# Tuning a nanobody against a bacterial helix-hairpin-helix protein

The target is a bacterial helix-hairpin-helix domain-containing protein, or possibly one domain of it.

Target sequence: MEEASGSEALVETRSGQAESEVANSSPRASSRRTSSRPPSRPVDLNVASSRQLQRLPGVGPAIAQRIVEGRPYAREEDLLRVRGIGPATLERLRPWVVVAH

Starting nanobody, numbered sequentially along the chain: QVQLVESGGGLVQAGGSLRLSCAASRRTSSIVYMAWFRQAPGKEREFVAKIHMGGDYTTYGDSVKGRFTISRDNAEYLVYLQMDSLKPEDTAVYYCAAYELEGGSPSYPFYLYWGQGTQVTVSS

The two are predicted to dock like this:
């Protein structure tokens, strides 16, 4: 049942139904604080999963998705084209992101 | 497995300069970046600079931009940190780090390998 049904549908509707109604109050502050901490290991902007990207400071689910959609990156500064990443956020990300190409 | 050896630390007056060096004990193409971090007593380790070993891209922490320059020797996994216009708040243990691809694949996270550190003390 839950395997191939375009998944994201269910996982995304994970937010869609029960979570949506219940999460009108939003399950949020804690998750964001946790997911905004830097990872213990740097990630490659061109191959890291959305989950890995979300461990970066200032990068939540929406920004992580936009990072994936904006691939490929030739240099770290290219992240500035991602909506939600400004110069201050880029500076916080530099120690924890690389472009290994 | 990679051993990093820092050198060049010491005592210097404010306004002065120092140059740190870091050498990797073995050369491997899976080291993609090398970097400097620093840690003052009671503070978290702070990113200073990193350099891409293949393309020479450089990145600096905000507190050192314009004063510090990272560079590398083309022939070796050897990097330098030129520190100019030093201030007392630059006093810290400076650590060299290497960013190595696990298994040589970008799909994996990088490992950071750390040197033992070299003390820099800037007197006012």
């Amino acid at each position: 049942m839950e395997e191939a049904s375009g998944s994201e549908a269910l996982v995304e509707t994970r937010s869609g139904q029960a979570e949506s109604e219940v999460a009108n109050s939003s399950p949020r502050a804690s998750s964001r604080r946790t997911s905004s901490r830097p990872p213990s290991r740097p990630v490659d902007l061109n191959v890291a999963s959305s989950r890995q990207l979300q461990r970066l400071p200032g990068v939540g689910p929406a920004i992580a998705q936009r990072i994936v959609e904006g691939r490929p990156y030739a240099r770290e500064e290219d992240l500035l084209r991602v909506r939600g990443i400004g110069p201050a956020t880029l500076e916080r990300l530099r120690p924890w992101v690389v472009v290994a190409h | 497995q990679v051993q990093l050896v820092e050198s060049g630390g010491g005592l210097v007056q404010a306004g002065g300069s120092l140059r740190l060096s870091c050498a990797a004990s073995r050369r491997t193409s899976s080291i993609v970046y090398m970097a400097w971090f620093r840690q003052a007593p009671g503070k978290e380790r702070e990113f200073v600079a990193k350099i891409h070993m293949g393309g020479d891209y450089t990145t600096y922490g905000d507190s050192v931009k314009g004063r510090f320059t990272i560079s590398r020797d083309n022939a070796e996994y050897l990097v330098y940190l030129q520190m100019d216009s030093l201030k007392p708040e630059d006093t810290a243990v400076y650590y060299c780090a290497a960013y190595e691809l696990e298994g040589g694949s970008p799909s994996y996270p990088f490992y950071l390998y750390w040197g033992q550190g070299t003390q820099v003390t800037v007197s006012s």

The structures and effects on binding below are computational calls based on modelled interfaces, and none has been measured.

## Step 1: Pro109Glu

Pro109, in the nanobody's CDR3 loop, rests against the target's Arg41. Is Pro109Glu predicted to make a stronger binder or a weaker one? A much stronger one.

The nanobody shifts, and Glu109 forms salt bridges with target Arg41 and Arg55, plus a hydrogen bond to Gln52. The likely benefit is a negative charge between two arginines, which proline cannot supply. This variant becomes the parent sequence.

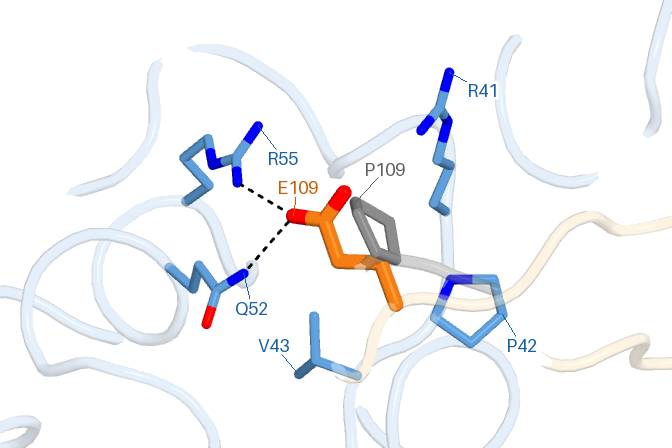
Pro109Glu near target Arg41, Gln52 and Arg55, with the old binder laid onto the new pose, the old side chain gray, the new one orange and target residues blue. Dashes in these pictures mark polar contacts in a single prediction; a bond that most other predictions lack is treated as absent in the text.

## Step 2: Tyr57Phe + Tyr99Asn + Ser107Arg

Tyr57 in CDR2 touches target Arg75 and hydrogen-bonds to Glu76's backbone. In CDR3, Tyr99 contacts target Pro42, Val98 and Pro95's backbone, while Ser107 grazes Gln52. What do these replacements do to the predicted interaction? They loosen it sharply.

No reliable binding arrangement emerges. Losing a hydroxyl at 57 and an aromatic ring at 99 could both contribute.

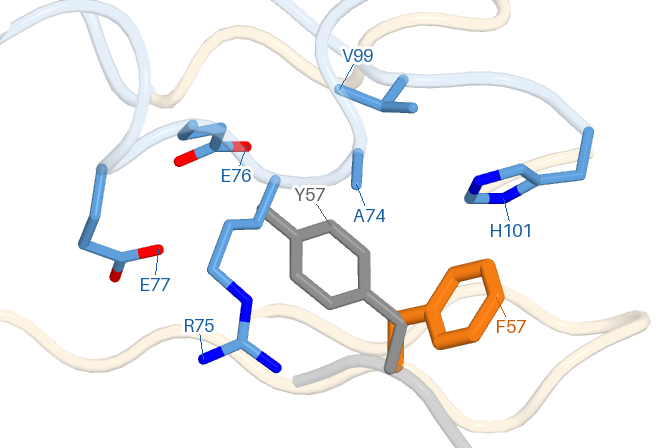
Tyr57Phe, overlaid on the earlier pose beside target Arg75, Glu76 and Glu77.

## Step 3: Tyr108Asn

Tyr108 in CDR3 leans on target Val47 and shares a backbone-to-backbone hydrogen bond with Asp44. Which way does asparagine move predicted binding? Downward.

The nanobody shifts, and Asn108 keeps the Val47 contact but loses the hydrogen bond, which probably explains the decline. Changing a side chain can disturb a bond made entirely by the backbone.

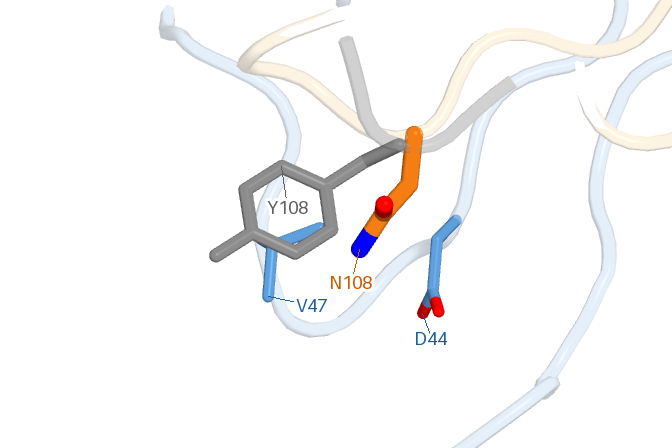
Tyr108Asn beside target Asp44 and Val47.

## Step 4: Tyr33Arg + Tyr57Phe + Ser107Gln

Tyr33 in CDR1 covers target Val98 and Val99, hydrogen-bonding to the latter's backbone. Tyr57 meets target Arg75 and Glu76, and Ser107 brushes Gln52. Where is this variant expected to land relative to the parent sequence? Far below it.

Its placement on the target becomes uncertain. A charged arginine may suit the valines poorly, though Tyr57Phe, shared with step 2, is also a suspect.

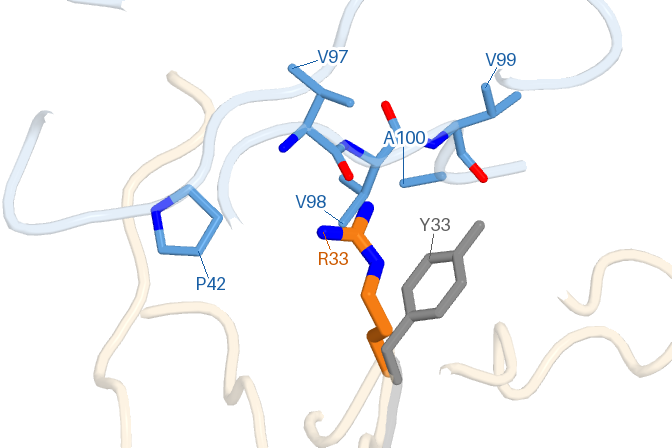
Tyr33Arg, overlaid on the earlier pose near target Val98 and Val99.

## Step 5: Tyr57Asn + Thr59Ile + Glu109Asp

Tyr57 lies against target Arg75 and, like its CDR2 neighbor Thr59, hydrogen-bonds to Glu76. Glu109 bridges target Arg41 and Arg55. Is the modelled binder stronger or weaker after these replacements? Much weaker.

In a shifted pose, Asn57 has no lasting contact, and Ile59 touches target Glu76 and Arg94 without hydrogen bonding. Asp109 keeps the bond to target Gln52 but loses both salt bridges, perhaps because it is one carbon shorter. Any of these losses could matter.

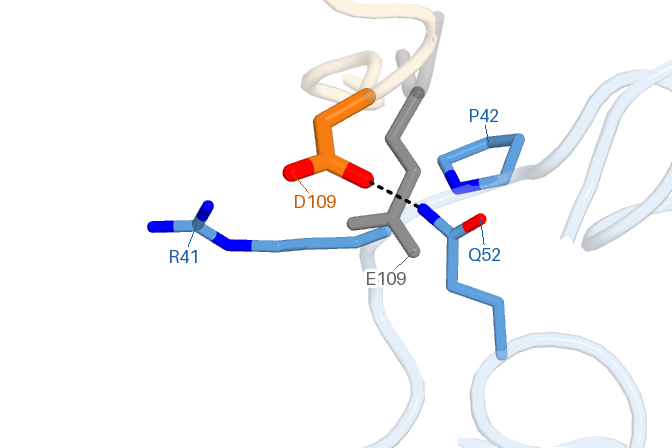
Glu109Asp near target Arg41 and Gln52, with the old binder laid onto the new pose.

## Step 6: Lys50Asp + Glu109Asp + Phe110Gln

Lys50 in CDR2 pairs with target Glu76 and hydrogen-bonds to the backbones of Arg94 and Val97. Glu109 holds its two arginines, while Phe110 sits against target Pro42, Val43 and Val98. What happens to the computed interaction? It becomes far looser.

The complex has no dependable geometry. Asp50 would face a like charge, and the other replacements shorten an acid and remove a hydrophobic ring, so several causes are plausible.

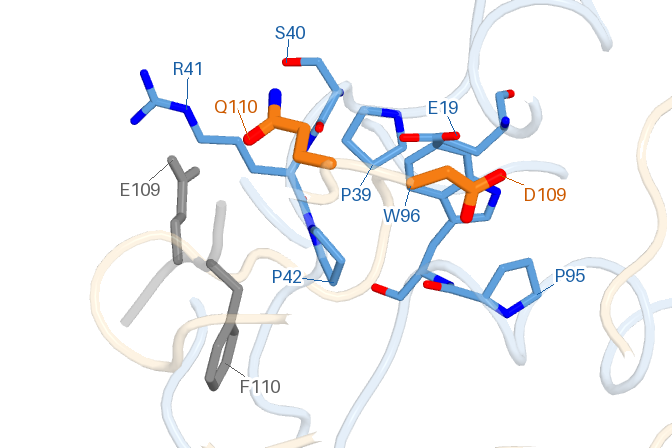
Phe110Gln and Glu109Asp, overlaid on the earlier pose near target Arg41 and Pro42.

## Step 7: Thr59Val + Glu102Pro + Leu112Ser

Thr59 hydrogen-bonds to target Glu76. In CDR3, Glu102 forms a salt bridge with target Arg41, and Leu112 touches Pro42. In which direction does predicted binding go? Steeply downward.

The new contacts cannot be assigned reliably. Valine lacks threonine's hydroxyl, proline may distort the loop, and serine offers little nonpolar surface, but their effects cannot be separated.

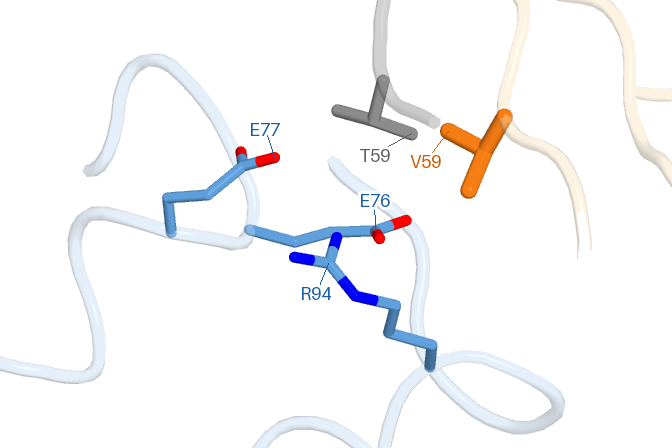
Thr59Val beside target Glu76, Glu77 and Arg94.

## Step 8: Tyr108Arg + Phe110Ser + Leu112Arg

Tyr108 contacts target Asp44 and Val47, while Phe110 and Leu112 both press against target Pro42. Where does the prediction put this variant? Well below the parent sequence.

No convincing complex forms. Three largely hydrophobic side chains disappear, and two positive charges enter a loop that runs past target Arg41, both probably unfavorable changes.

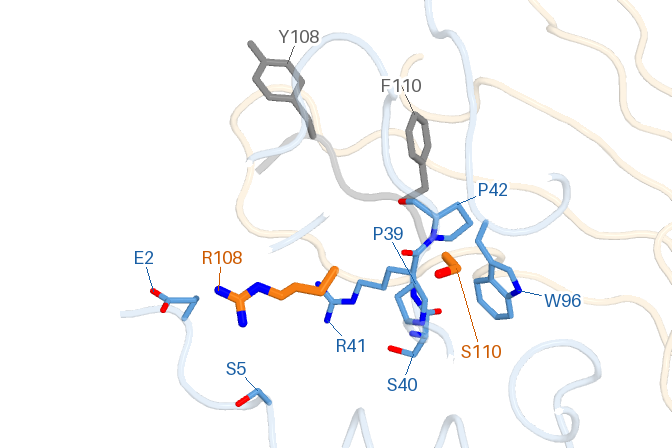
Tyr108Arg and Phe110Ser, overlaid on the earlier pose near target Arg41, Pro42 and Trp96.

## Step 9: Tyr33Trp + Lys50Arg + Leu112Tyr

Tyr33 covers target Val98 and Val99, Lys50 links target Glu76, Arg94 and Val97, and Leu112 meets target Pro42. Should we expect a stronger binder or a weaker one? A far weaker one.

The nanobody finds no clear seat. Each replacement keeps some of the old chemistry but adds bulk, so crowding at one or more sites is a reasonable guess.

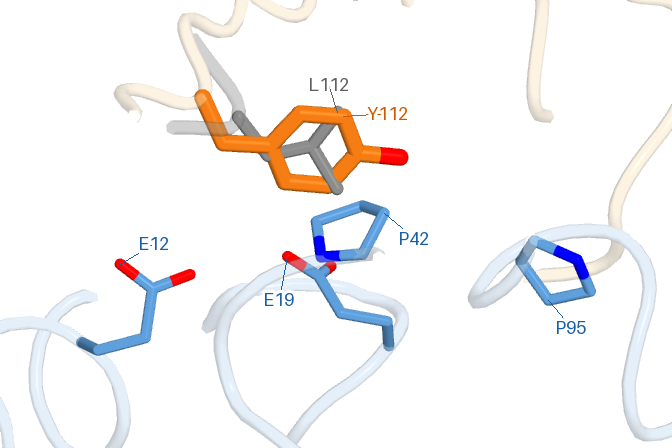
Leu112Tyr, overlaid on the earlier pose near target Pro42 and Pro95.

## Step 10: Tyr33Phe + Tyr111Asn + Leu112Lys

Tyr33 hydrogen-bonds to the backbone of target Val99, while Tyr111 and Leu112 lie against target Arg41 and Pro42, respectively. What does this trio do to the modelled interaction? It loosens it greatly.

The pose is too uncertain to interpret. Lysine may be a poor partner for Pro42, and this is the fourth large drop involving Leu112, although always alongside other replacements.

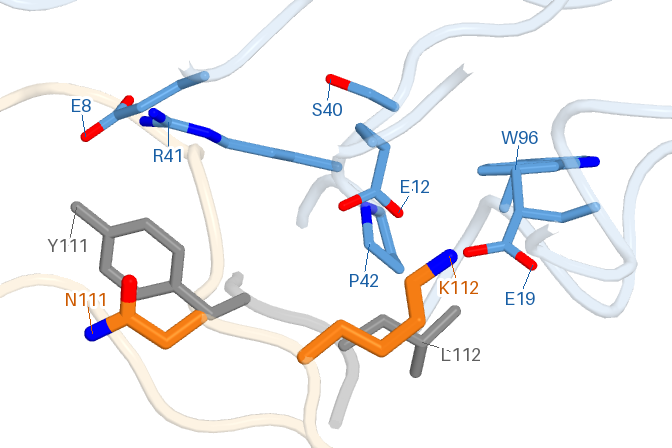
Leu112Lys and Tyr111Asn, overlaid on the earlier pose near target Arg41, Pro42 and Trp96.

## Step 11: Tyr99Met

The nanobody's Tyr99 nestles against target Pro42 and Val98 and hydrogen-bonds to Pro95's backbone. Which way does methionine send predicted binding? Sharply downward.

This replacement alone leaves no trustworthy pose. Methionine is hydrophobic but has neither a flat ring nor a hydroxyl, suggesting that the site needs one or both.

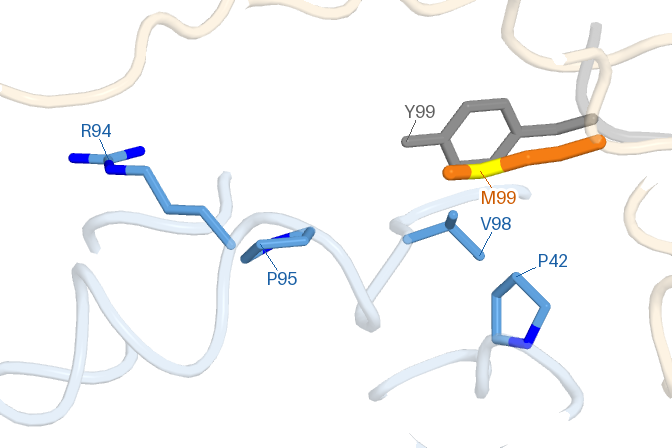
Tyr99Met among target Pro42, Pro95 and Val98.

## Step 12: Tyr108Gly

Tyr108 still touches target Val47 and bonds through its backbone to Asp44. Where does the glycine variant land in the prediction? Above the parent sequence.

Gly108 gives up the Val47 contact and keeps the hydrogen bond, the reverse of asparagine in step 3. The bond therefore seems to matter more, and glycine's flexibility may help the loop accommodate it. Tyr108Gly joins the parent sequence.

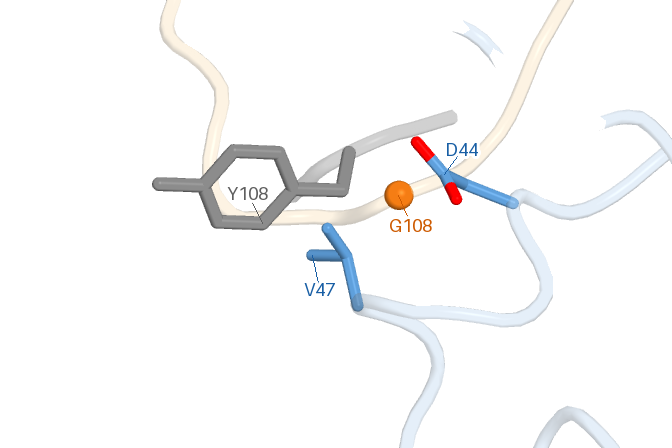
Tyr108Gly beside target Asp44 and Val47.

## Step 13: Tyr33Ile + Tyr111His + Tyr113Phe

Tyr33 engages target Val98 and Val99, Tyr111 now only skims target Arg41, and Tyr113 in CDR3 has no consistent partner. Is the variant a stronger binder or a weaker one? Neither; it is predicted to bind about equally.

The pose shifts, Ile33 retains only Val98, and neither His111 nor Phe113 holds a contact. The hydrogen bond to Val99 appears dispensable in this combination. The parent sequence is unchanged.

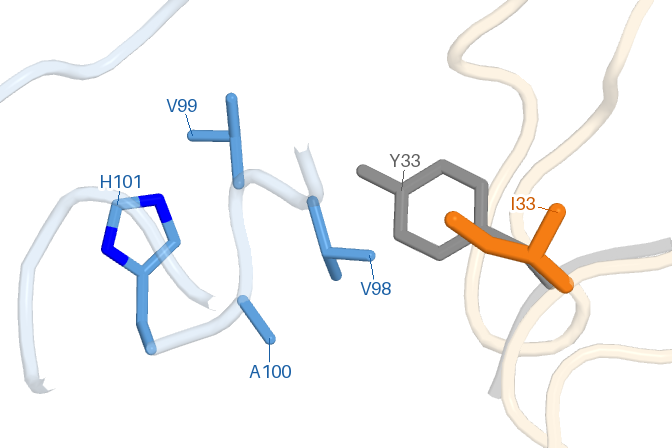
Tyr33Ile beside target Val98, Val99 and Ala100.

## Step 14: Leu101Arg

Leu101 in CDR3 has no lasting contact with the target. What does arginine here do to the interaction? Nothing notable; predicted binding holds.

With a shift in pose, Arg101 just reaches target Ala100 and His101, probably too lightly to matter. The replacement is not adopted at this step.

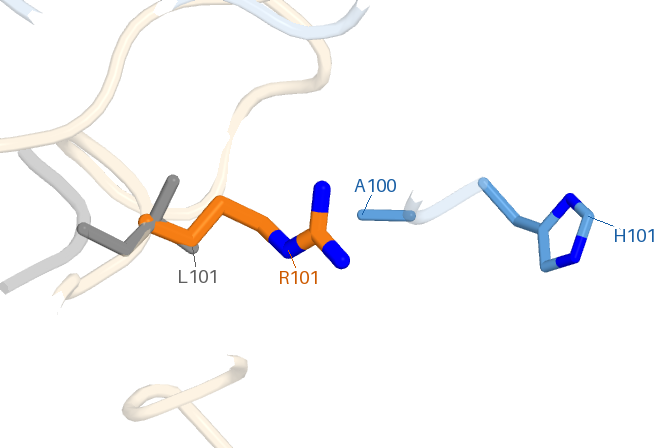
Leu101Arg near target Ala100 and His101.

## Step 15: Glu102Ile

Glu102 makes a salt bridge with target Arg41. Which way does computed binding move with isoleucine? It stays about level.

Ile102 rests against the same arginine. That packing may offset the lost charge pair, or the bridge may add little when Glu109 also serves Arg41. The parent sequence keeps Glu102.

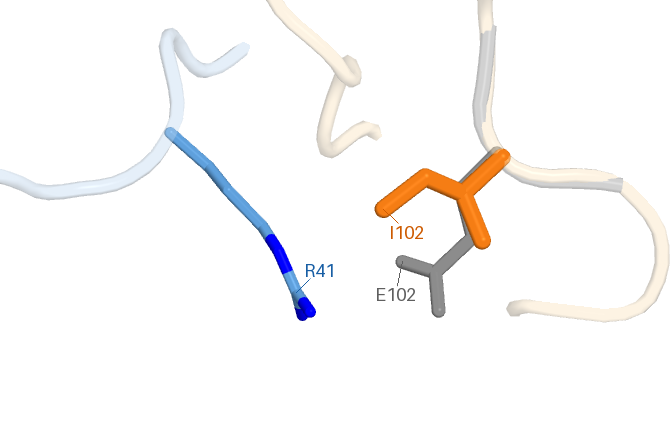
Glu102Ile beside target Arg41, with the old binder laid onto the new pose.

## Step 16: Tyr113Phe

Tyr113 does not steadily engage the target. Where does Tyr113Phe alone land relative to the parent sequence? Roughly on par, by prediction.

Phe113 finds no regular partner either, so the missing hydroxyl presumably costs the interface little. Tyr113 stays.

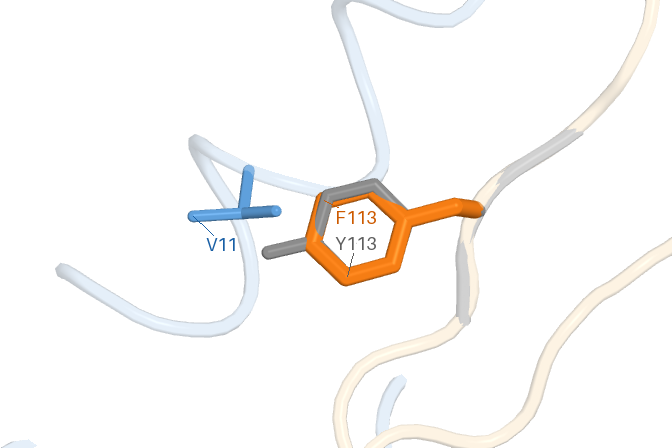
Tyr113Phe and target Val11, with the old binder laid onto the new pose.

## Step 17: Leu101Arg + Pro106Asp + Tyr111Glu

Within CDR3, Leu101 lacks a steady partner, Pro106 brushes target Val47, and Tyr111 grazes target Arg41. Does this combination give a stronger or weaker predicted binder? A stronger one.

Glu111 forms a salt bridge with Arg41, while Arg101 and Asp106 only skim target Ala100 and Val47, respectively. The bridge is a plausible explanation, especially as Leu101Arg alone changes little, but no variant isolates it. All three replacements enter the parent sequence.

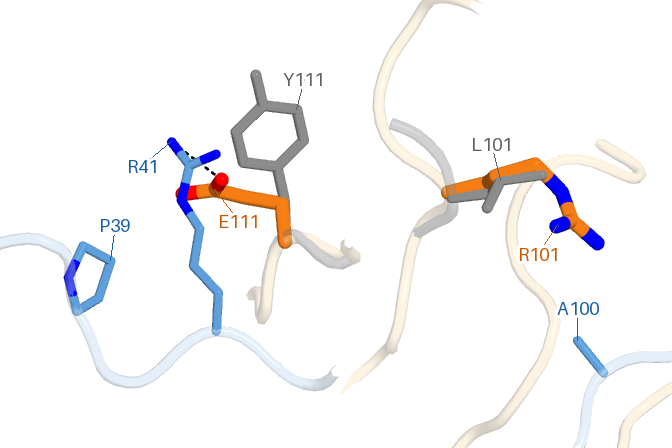
Tyr111Glu and Leu101Arg near target Arg41 and Ala100, with the old binder laid onto the new pose.

## Step 18: Tyr57Gly + Phe110Ile + Glu111Arg

Tyr57 touches target Arg75 and hydrogen-bonds to Glu77 and Glu76's backbone. Phe110 covers target Pro42 and Val98, and Glu111 pairs with Arg41. What happens to the predicted interaction? It loosens.

Gly57 loses its hold on the target, and Arg111 puts a positive charge beside Arg41. Ile110 preserves both the packing and a backbone hydrogen bond with Pro42, so the other two replacements seem likelier causes.

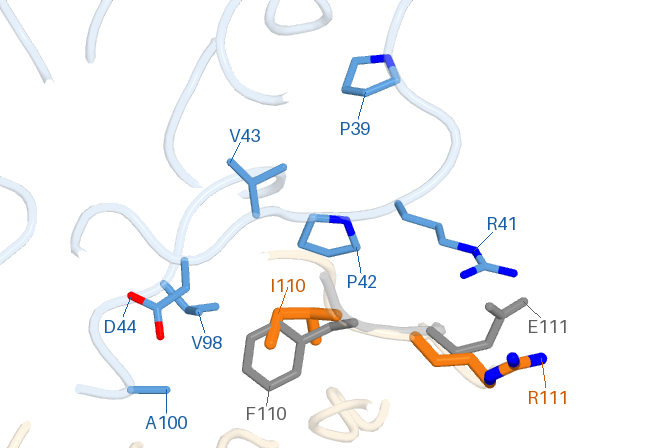
Phe110Ile and Glu111Arg near target Arg41, Pro42, Val43 and Val98.

## Step 19: His52Ile + Ser107Leu + Phe110Trp

His52 in CDR2 lightly touches target Val99, Ala100 and His101. Ser107's backbone hydrogen-bonds to target Gln52, and Phe110 sits on target Pro42 and Val98. Which way does modelled binding go? Far downward.

No credible pose remains to explain why. Tryptophan may be too large for position 110, but the other replacements cannot be ruled out.

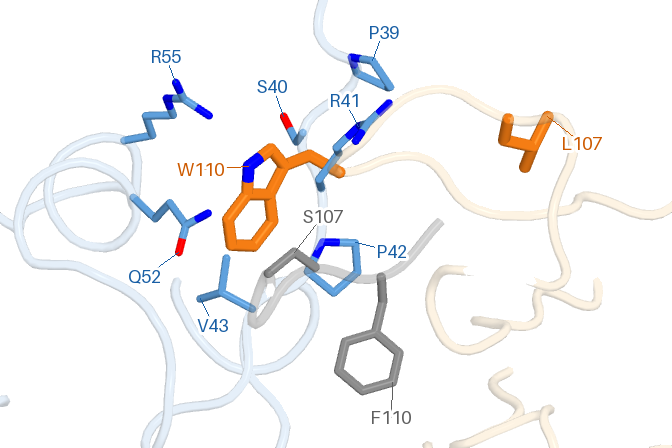
Phe110Trp and Ser107Leu, overlaid on the earlier pose near target Pro42, Val43 and Gln52.

## What this target wants from a binder

The best design is the step 17 variant, carrying Leu101Arg + Pro106Asp + Tyr108Gly + Pro109Glu + Tyr111Glu. Its interface is modelled with confidence, and it is predicted to bind far better than the starting nanobody.

Final sequence: QVQLVESGGGLVQAGGSLRLSCAASRRTSSIVYMAWFRQAPGKEREFVAKIHMGGDYTTYGDSVKGRFTISRDNAEYLVYLQMDSLKPEDTAVYYCAAYEREGGSDSGEFELYWGQGTQVTVSS

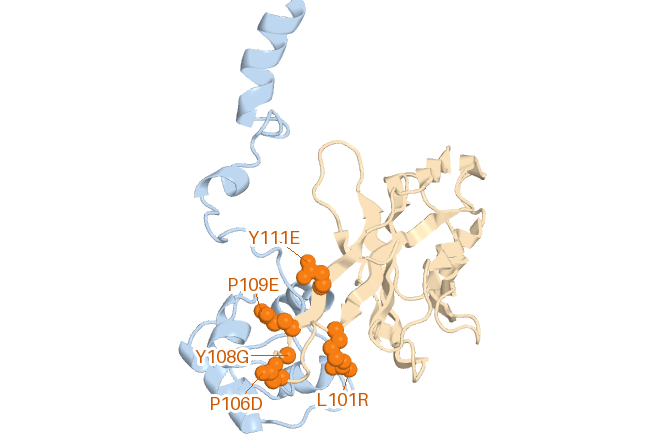
The final complex, with the target pale blue, the nanobody pale orange and side chains that differ from the start as orange spheres.

The predictions favor acidic CDR3 side chains facing target Arg41 and Arg55. Glutamate at binder position 109 has the clearest support, and another at 111 probably helps. At 108, they favor glycine, which preserves the backbone bond to target Asp44.

Around target Pro42, Pro95 and Val98, they favor tyrosine at binder position 99 and, less certainly, hydrophobic side chains the size of Phe110 and Leu112. The nanobody's Lys50 and Tyr57 supply charge and hydrogen bonds around target Glu76 and look worth keeping, although neither is changed alone. Framework Phe37 and Phe47 also cover target Pro95 but remain untested.

Binder positions 101, 102 and 113 each tolerate the single replacement tried. Elsewhere, the predictions argue against giving up Tyr99 and, on the weaker evidence of combined replacements, against shortening Glu109, placing positive charge near target Arg41, or putting polar or oversized side chains at binder positions 110 and 112.